# Antibody Fv design against YsnE

The target was the putative N-acetyltransferase YsnE from Rhodobacterales.

Target sequence: MIIAPGDPLSPEGLALIEGSEQALREFYTAEESFAYSPEELTAPGVIFYIARDAQDTPLGCVASVDMGDYVEIKRLFVTPPAQGTGLGRALMAHLENDARAAGHTLMRLETGDLLVAACTLYERMGYRRRGPFADYPDVPTSTFMEKRL

Starting Fv, with the heavy and light chains each numbered sequentially: VH: DVQLQESGPSLVKPSQTLSLTCSVTGDSDRSTQYSWIRKFPGNRLEYMGFVSSRGRTDYNPSLKSRISITRDTSKNQYYLDLNSVTTEDTATYYCANLALDYWGQGTLVTVSA VL: DIVLTQSPATLSVTPGNSVSLSCRASQSVLENLHWYQQKSHESPRLLIKYASQSESGIPSRFSGSGSGTDFTLSINSVETEDFGMYFCQQKRSFPVTFGGGTKLEIK

The predicted pose of the binder on its target:
């Protein structure tokens, strides 16, 4: 299993992003989501990671956004066949290691309050709840977390 | 295919504002966000900044006090304003999409008295 | 700003031979390093994205390698159409920066 930066506009990148959208739509409308579009994931300072198995099959993704004083995590998604295998933790760990190597010390994220598996993963990895950051609205559907590396 | 074309003056006097337009035509399903880049004499490329589909702008710090990038989505046009130009702003100006895989043909702007 | 240093500044080659162009970053850009070709009077053309991934329609003789701070663009069996300028570019950190370029010319 290999985790590396990839093109969010590739066929496999688009498929992973669509899977992430479908998972979010079980709980949230498009208006309630702050997820980045595929094009937004190509912006300067954004890294889109793809996890693949030995057969080059895409299994999951996550993105980091360099915000200067912190790195924001977006678009964590694991395909249904790969869920429950620890891949979400592996994607997060890979992203955190790259951020640390680049000299970053602070990680932040926003996630849906109903995305319980993701919230549990973040807490187990040392993320702690906090108030809104940047220009995010303070709404009950959002959970905000941070971790000092 | 997405096609980008820069337009505007080819000659601007020092202390004036350089204003350019990027017109986008063709299939824009993939690209709604655009950047400006310039190439100086001597082949040095400088990224100037971008405007997102949400209207967010980020500018190269070297230009932040002088640059404005705006859009008119109804016309599918994107605009560069660079204030208080000097002869050192003479360059070929390109627009490109956010991914930097589609570029316009470029337009040479000379700043001269 | 992340400085990208390209070497050599000029590379003279006989068509049919292979070459390697170097790009070194002042700090890690991971794999967020991209290669462009620019011929006279043309716009830059993306060749390699994310260090090693070929853009659609790019001849297989172009390949990229490296991560972190040291990157290489390889051109196997250079053809006459390959002469021109080559730039590396990073998007790991804002602002986007470009290398100073390598001119590939006929020997």
């Amino acid at each position: 299993m290999i985790i590396a930066p990839g093109d969010p506009l590739s066929p496999e990148g688009l498929a992973l992003i669509e899977g992430s959208e479908q998972a979010l739509r079980e709980f949230y409308t498009a208006e309630e989501s702050f997820a980045y579009s595929p094009e937004e994931l190509t912006a300067p300072g954004v890294i889109f990671y793809i996890a693949r198995d030995a057969q080059d099959t895409p299994l999951g993704c996550v993105a980091s956004v360099d915000m200067g004083d912190y790195v924001e995590i977006k678009r964590l998604f694991v395909t249904p066949p790969a869920q429950g295998t620890g891949l979400g933790r592996a994607l997060m760990a890979h992203l955190e290691n790259d951020a640390r190597a680049a000299g970053h010390t602070l990680m932040r994220l926003e996630t849906g309050d109903l995305l319980v598996a993701a919230c549990t993963l973040y807490e187990r990895m040392g993320y702690r709840r906090r108030g809104p950051f940047a220009d995010y609205p303070d709404v009950p559907t959002s959970t905000f977390m941070e971790k000092r590396l | 295919d997405v096609q980008l074309q820069e337009s505007g003056p080819s000659l601007v006097k020092p202390s004036q504002t350089l204003s350019l337009t990027c017109s986008v035509t063709g299939d824009s399903d993939r690209s709604t966000q655009y950047s400006w880049i310039r190439k100086f004499p001597g082949n040095r490329l400088e990224y100037m900044g971008f405007v997102s589909s949400r209207g967010r702008t980020d500018y190269n710090p070297s230009l932040k006090s002088r640059i404005s990038i705006t859009r008119d989505t109804s016309k599918n046009q994107y605009y560069l304003d660079l204030n208080s130009v000097t002869t050192e702003d003479t360059a070929t100006y390109y627009c490109a999409n956010l991914a930097l895989d589609y570029w316009g043909q470029g337009t040479l702007v000379t700043v001269s008295a | 700003d992340i400085v990208l240093t390209q070497s050599p500044a000029t590379l003279s080659v006989t068509p049919g031979n292979s070459v390697s162009l170097s790009c070194r970053a002042s700090q890690s850009v991971l794999e967020n390093l991209h290669w462009y070709q620019q011929k006279s009077h043309e716009s830059p053309r993306l060749l390699i994205k994310y260090a090693s991934q070929s853009e659609s329609g790019i001849p297989s003789r172009f390949s990229g390698s490296g991560s972190g701070t040291d990157f290489t663009l390889s051109i196997n069996s250079v053809e006459t159409e390959d002469f021109g300028m080559y730039f590396c570019q990073q998007k790991r950190s804002f602002p986007v920066t470009f290398g100073g370029g390598t001119k590939l010319e006929i020997k």

All structures and binding outcomes described here were predicted by computation rather than measured.

## The CDR3 loops

The first candidate, heavy L98P, scored far below the starting design, which served as the initial reference. The leucine, in CDR-H3, had packed against target E39, A43 and P44, where a helix runs into a loop. With proline, the complex could not be modelled with confidence. Proline is shorter and restricts the backbone, so it may have both removed packing and distorted CDR-H3.

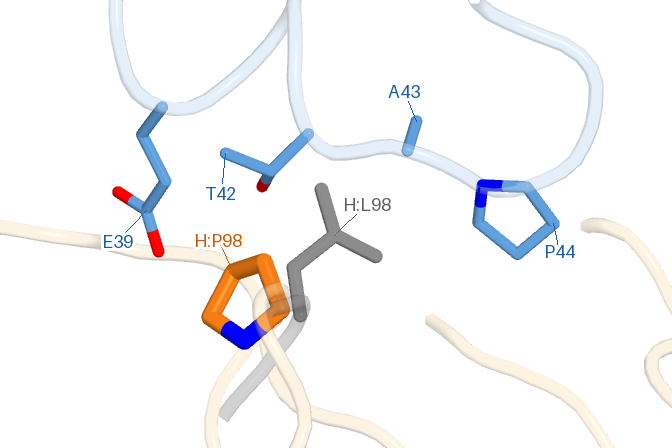
Heavy L98P laid onto the earlier design's pose near target E39, T42, A43 and P44, with the old side chain gray, the new one orange and target residues blue. These views use one predicted model apiece and draw its polar contacts as dashes; the text counts only contacts that most of the models share.

Light S93H, in CDR-L3, also had a far lower predicted affinity than the reference. The serine had only grazed target G45 and D66, yet the histidine variant had no reliable placement on the target. Such marginal contacts did not explain so large a drop.

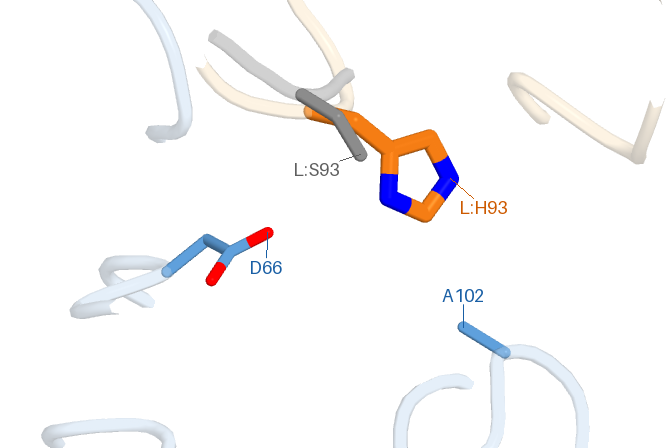
Light S93H with target D66 and A102.

## The CDR-H2 loop

Heavy G55D scored above the starting design and became the reference. Neither glycine nor aspartate kept a steady contact with the target, so the contacts offered no explanation. Replacing a flexible glycine might have steadied CDR-H2, but that remained a guess.

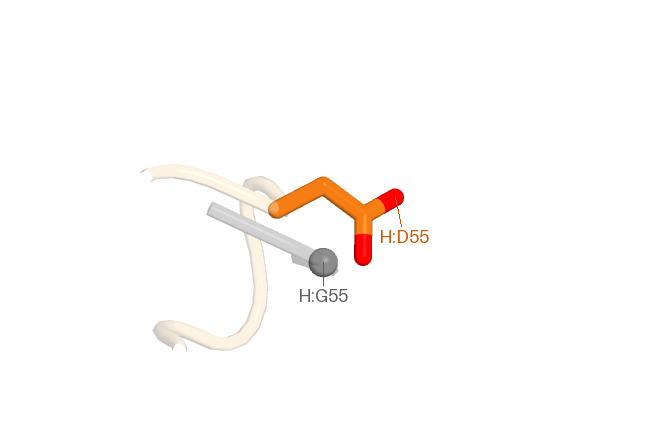
Heavy G55D, with no target residue close enough to be drawn.

Next door, heavy R54K left predicted affinity about unchanged and was not kept. The arginine had formed a salt bridge with target E40 and a hydrogen bond to the backbone of target A35. Lysine retained the positive charge but held neither contact steadily. This suggested that the arginine's exposed polar interactions contributed less than their appearance implied.

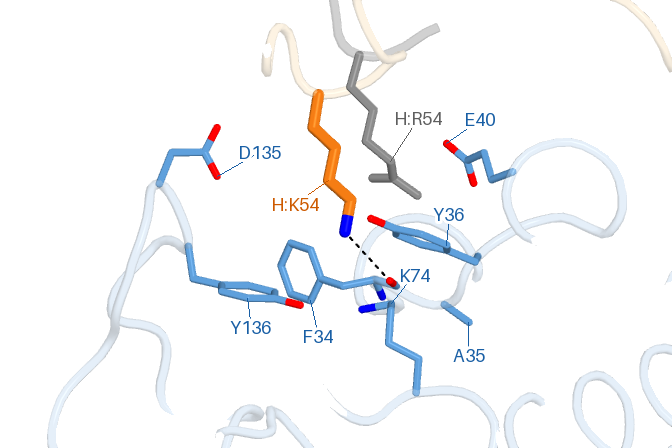
Heavy R54K with target residues including F34, A35, Y36 and E40.

## Around target P44 and the P5–D7 stretch

With light V96I, the Fv was expected to be a far weaker binder than the reference. This CDR-L3 valine had packed against target P44, a proline that had also met heavy Y47, heavy F50 and light F94 in the starting design. Isoleucine adds only a methylene group, but the model no longer settled on a dependable arrangement. The pocket around the proline probably had little room to spare.

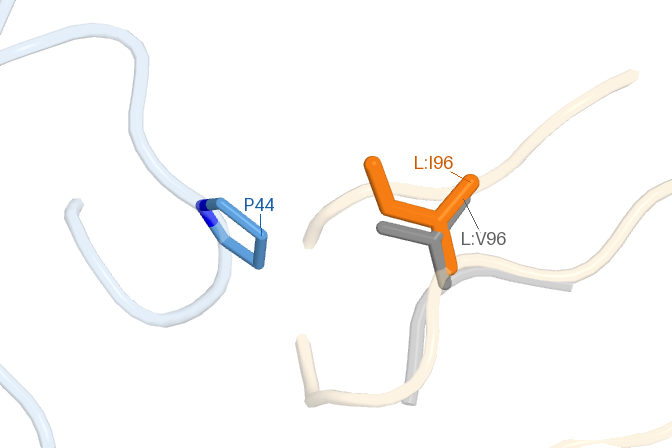
Light V96I with target P44.

Predicted affinity was far lower for light Y50A. The CDR-L2 tyrosine had lain against target G6 and D7, and without it the position of the Fv became uncertain. A glycine leaves its backbone open to a flat aromatic ring, and alanine was presumably too small to cover that surface.

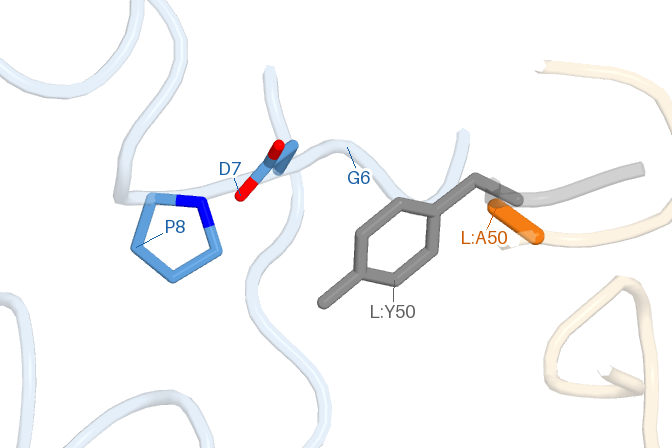
Light Y50A with target G6, D7 and P8.

A candidate combining heavy L98M and light E31G scored level with the reference and was set aside. In the reference, heavy L98 packed against target E39 and A43, whereas methionine kept only A43. Glycine gave up the packing of light E31, in CDR-L1, against target P5. Meanwhile, a hydrogen bond to target E39 passed from heavy T32 to heavy S31. The pair was tolerated, although opposing effects of the two substitutions could not be excluded.

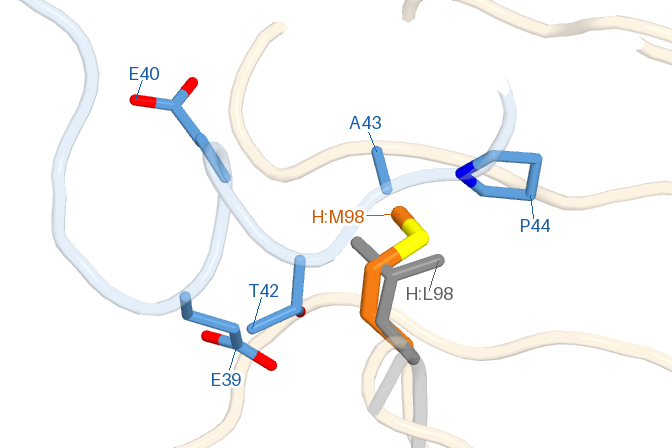
Heavy L98M with target E39, E40, T42, A43 and P44.

Light Y50M scored below the reference. Methionine packed against target P5 in place of the tyrosine's contacts with G6 and D7. Its loss was milder than alanine's, suggesting that hydrophobic bulk recovered part of the tyrosine's contribution while the broad ring fitted this loop better.

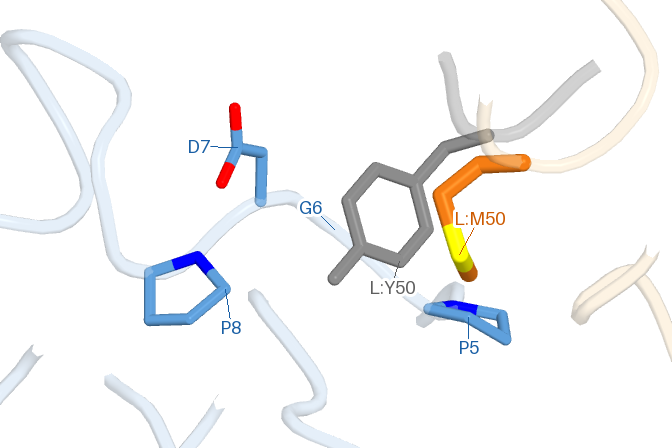
Light Y50M with target P5, G6, D7 and P8.

## The target's I47 strand and E40 helix

Together, heavy D101A and light R92K gave a higher predicted affinity, and this candidate became the reference. Heavy position 101, in CDR-H3, had no steady target contact as either aspartate or alanine. In CDR-L3, lysine packed against target I47 as arginine had, and light L30 gained a contact with the same isoleucine. Closer packing there may have helped, as may removing a negative charge from a binder facing an acidic surface. Neither substitution was tested alone, so the credit could not be assigned.

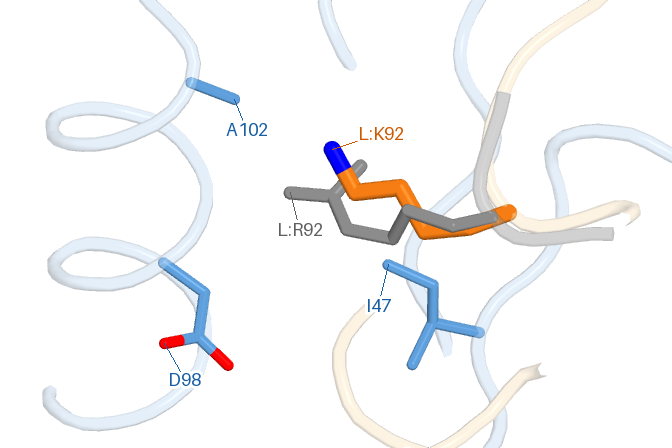
Light R92K with target I47, D98 and A102.

The pairing of light L30F and light Y50Q was expected to be a much weaker binder. The CDR-L1 leucine had packed against target I47 and D98, and the tyrosine against target G6 and D7. The candidate yielded no trustworthy model of the complex. Losing the tyrosine was a plausible cause, given the earlier substitutions at that position, but the effect of the larger phenylalanine could not be separated from it.

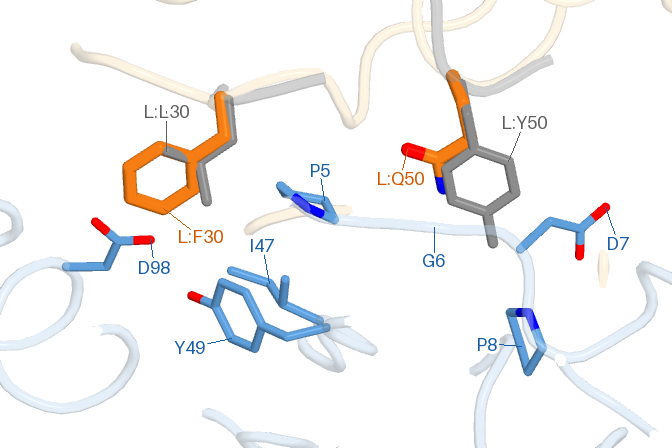
Light L30F and light Y50Q with target P5, G6, D7, P8, I47, Y49 and D98.

Heavy S53Y lowered predicted affinity relative to the reference. The CDR-H2 serine had made only fleeting contact with target E40, while tyrosine packed against it. The added contact was evidently no advantage, perhaps because a bulky ring shielded the glutamate from water without compensating its charge.

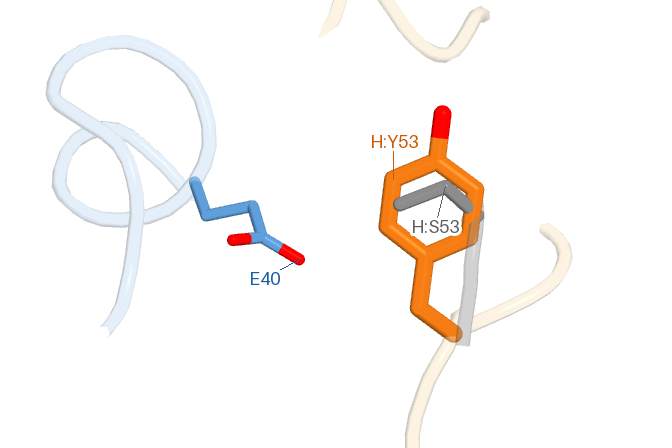
Heavy S53Y with target E40.

Light N32M, in CDR-L1, scored above the reference and replaced it. The asparagine had hydrogen-bonded to the backbone of target V46 in the starting design, but by this stage hardly reached it. Methionine packed against target P5 and I47, both nonpolar strand residues. Light Y50 also gained packing against P5, while light L30 lost its contact with I47 and light K91 its packing against target P44. A flexible hydrophobic side chain seemed to suit this patch better than an underused amide.

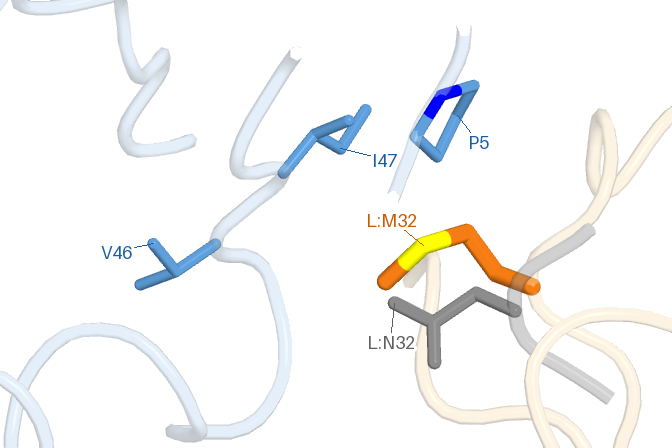
Light N32M with target P5, V46 and I47.

## The target's E39–P44 segment and the edge of CDR-L3

A candidate carrying heavy R54G and heavy L98Q was expected to be a weaker binder than the reference. Glycine lost the arginine's bonds to target A35 and E40. Glutamine kept the packing against target A43, by then the leucine's only steady contact, and added a hydrogen bond to the backbone of target E39. Light K91 also regained its packing against target P44.

Because heavy R54K had shed the same bonds without a penalty, their loss alone seemed an unlikely cause. The missing positive charge, a looser CDR-H2 or a polar amide in a hydrophobic site could each have been responsible.

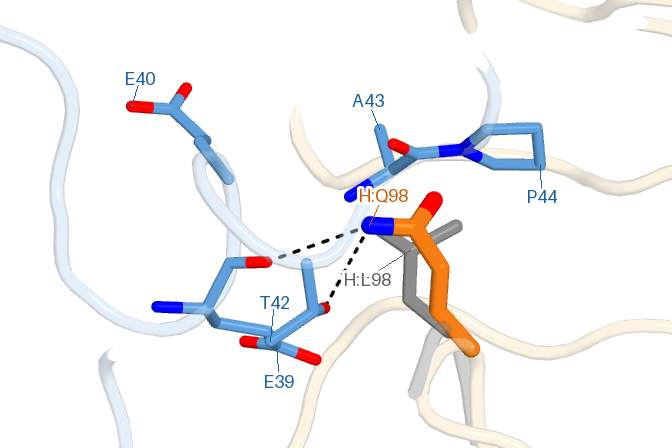
Heavy L98Q with target E39, E40, T42, A43 and P44.

Heavy L98I on its own scored about the same as the reference and was not adopted. Isoleucine packed against target E39 and P44 as well as A43, but the wider contact brought no predicted gain. Together with the methionine candidate, this suggested that the site accepted several medium-sized hydrophobic shapes.

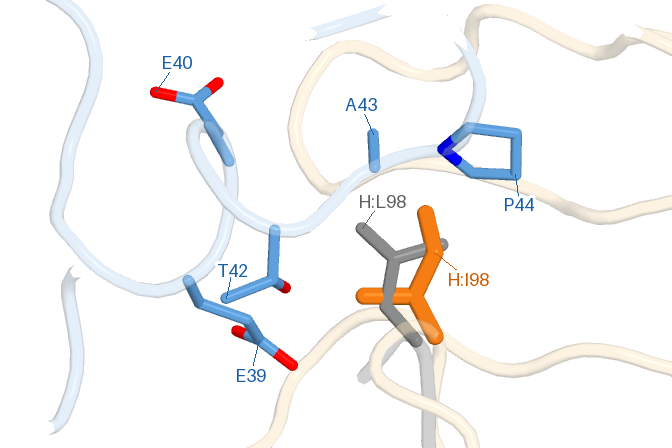
Heavy L98I with target E39, E40, T42, A43 and P44.

Predicted affinity was essentially unchanged by light S93R, so the serine stayed. It had no steady target contact in this reference, and arginine merely brushed target D66 and A102 without forming a salt bridge. Size alone was therefore unlikely to explain the histidine result. A flexible arginine may have turned aside where a ring could not, although the two were tested in different references.

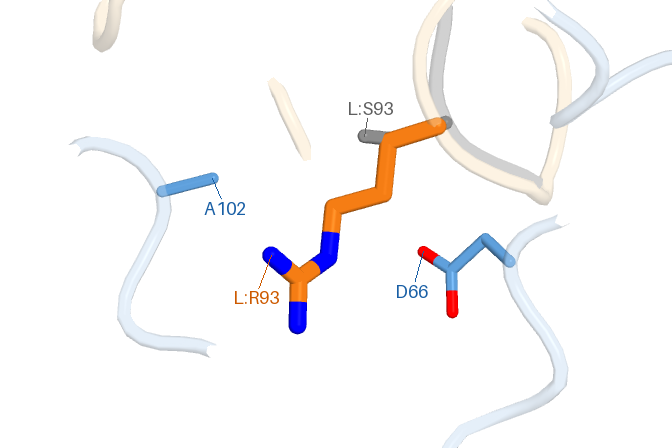
Light S93R with target D66 and A102.

## The interface as a whole

The best design carried heavy G55D, heavy D101A, light N32M and light R92K. It scored far above the starting design, and its interface was modelled with confidence.

Final sequence: VH: DVQLQESGPSLVKPSQTLSLTCSVTGDSDRSTQYSWIRKFPGNRLEYMGFVSSRDRTDYNPSLKSRISITRDTSKNQYYLDLNSVTTEDTATYYCANLALAYWGQGTLVTVSA VL: DIVLTQSPATLSVTPGNSVSLSCRASQSVLEMLHWYQQKSHESPRLLIKYASQSESGIPSRFSGSGSGTDFTLSINSVETEDFGMYFCQQKKSFPVTFGGGTKLEIK

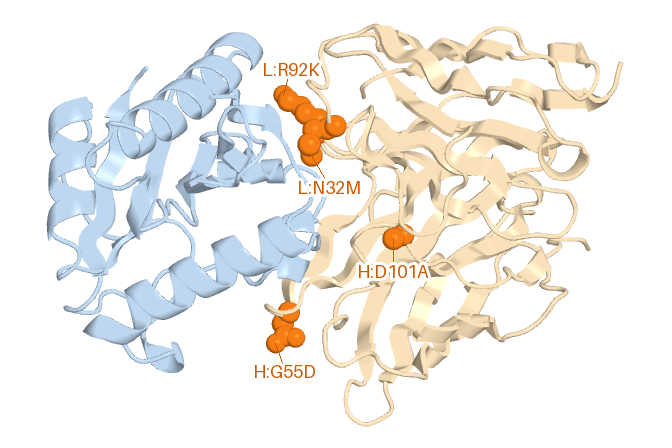
The final complex, with the target pale blue, the binder pale orange and side chains that differ from the start shown as orange spheres.

The predictions favored a snug hydrophobic pocket for target P44, formed by heavy Y47 and F50 and light F94 and V96, with valine preferred to isoleucine at light 96. Alongside it, heavy 98 suited leucine or isoleucine against target A43, and probably methionine. On the target's P5–D7 stretch and I47, they favored a tyrosine ring at light 50 and methionine at light 32, flanked by light L30 and K92.

Polar contacts framed this packing. Heavy T32 and Q33 hydrogen-bonded to target E39, light K91 to the backbone of target T42 and G45, and light K49 formed a salt bridge with target D7. None of these binder residues was substituted, so their importance remained untested. Near target E40, the predictions favored the small, hydrogen-bonding serine at heavy 53, accepted arginine or lysine at heavy 54, and preferred aspartate to glycine at heavy 55.

They argued against proline at heavy 98, histidine at light 93, tyrosine at heavy 53, extra bulk at light 96 and giving up the ring at light 50. An added contact was most promising when it placed a nonpolar side chain on the target's nonpolar P5–I47 patch.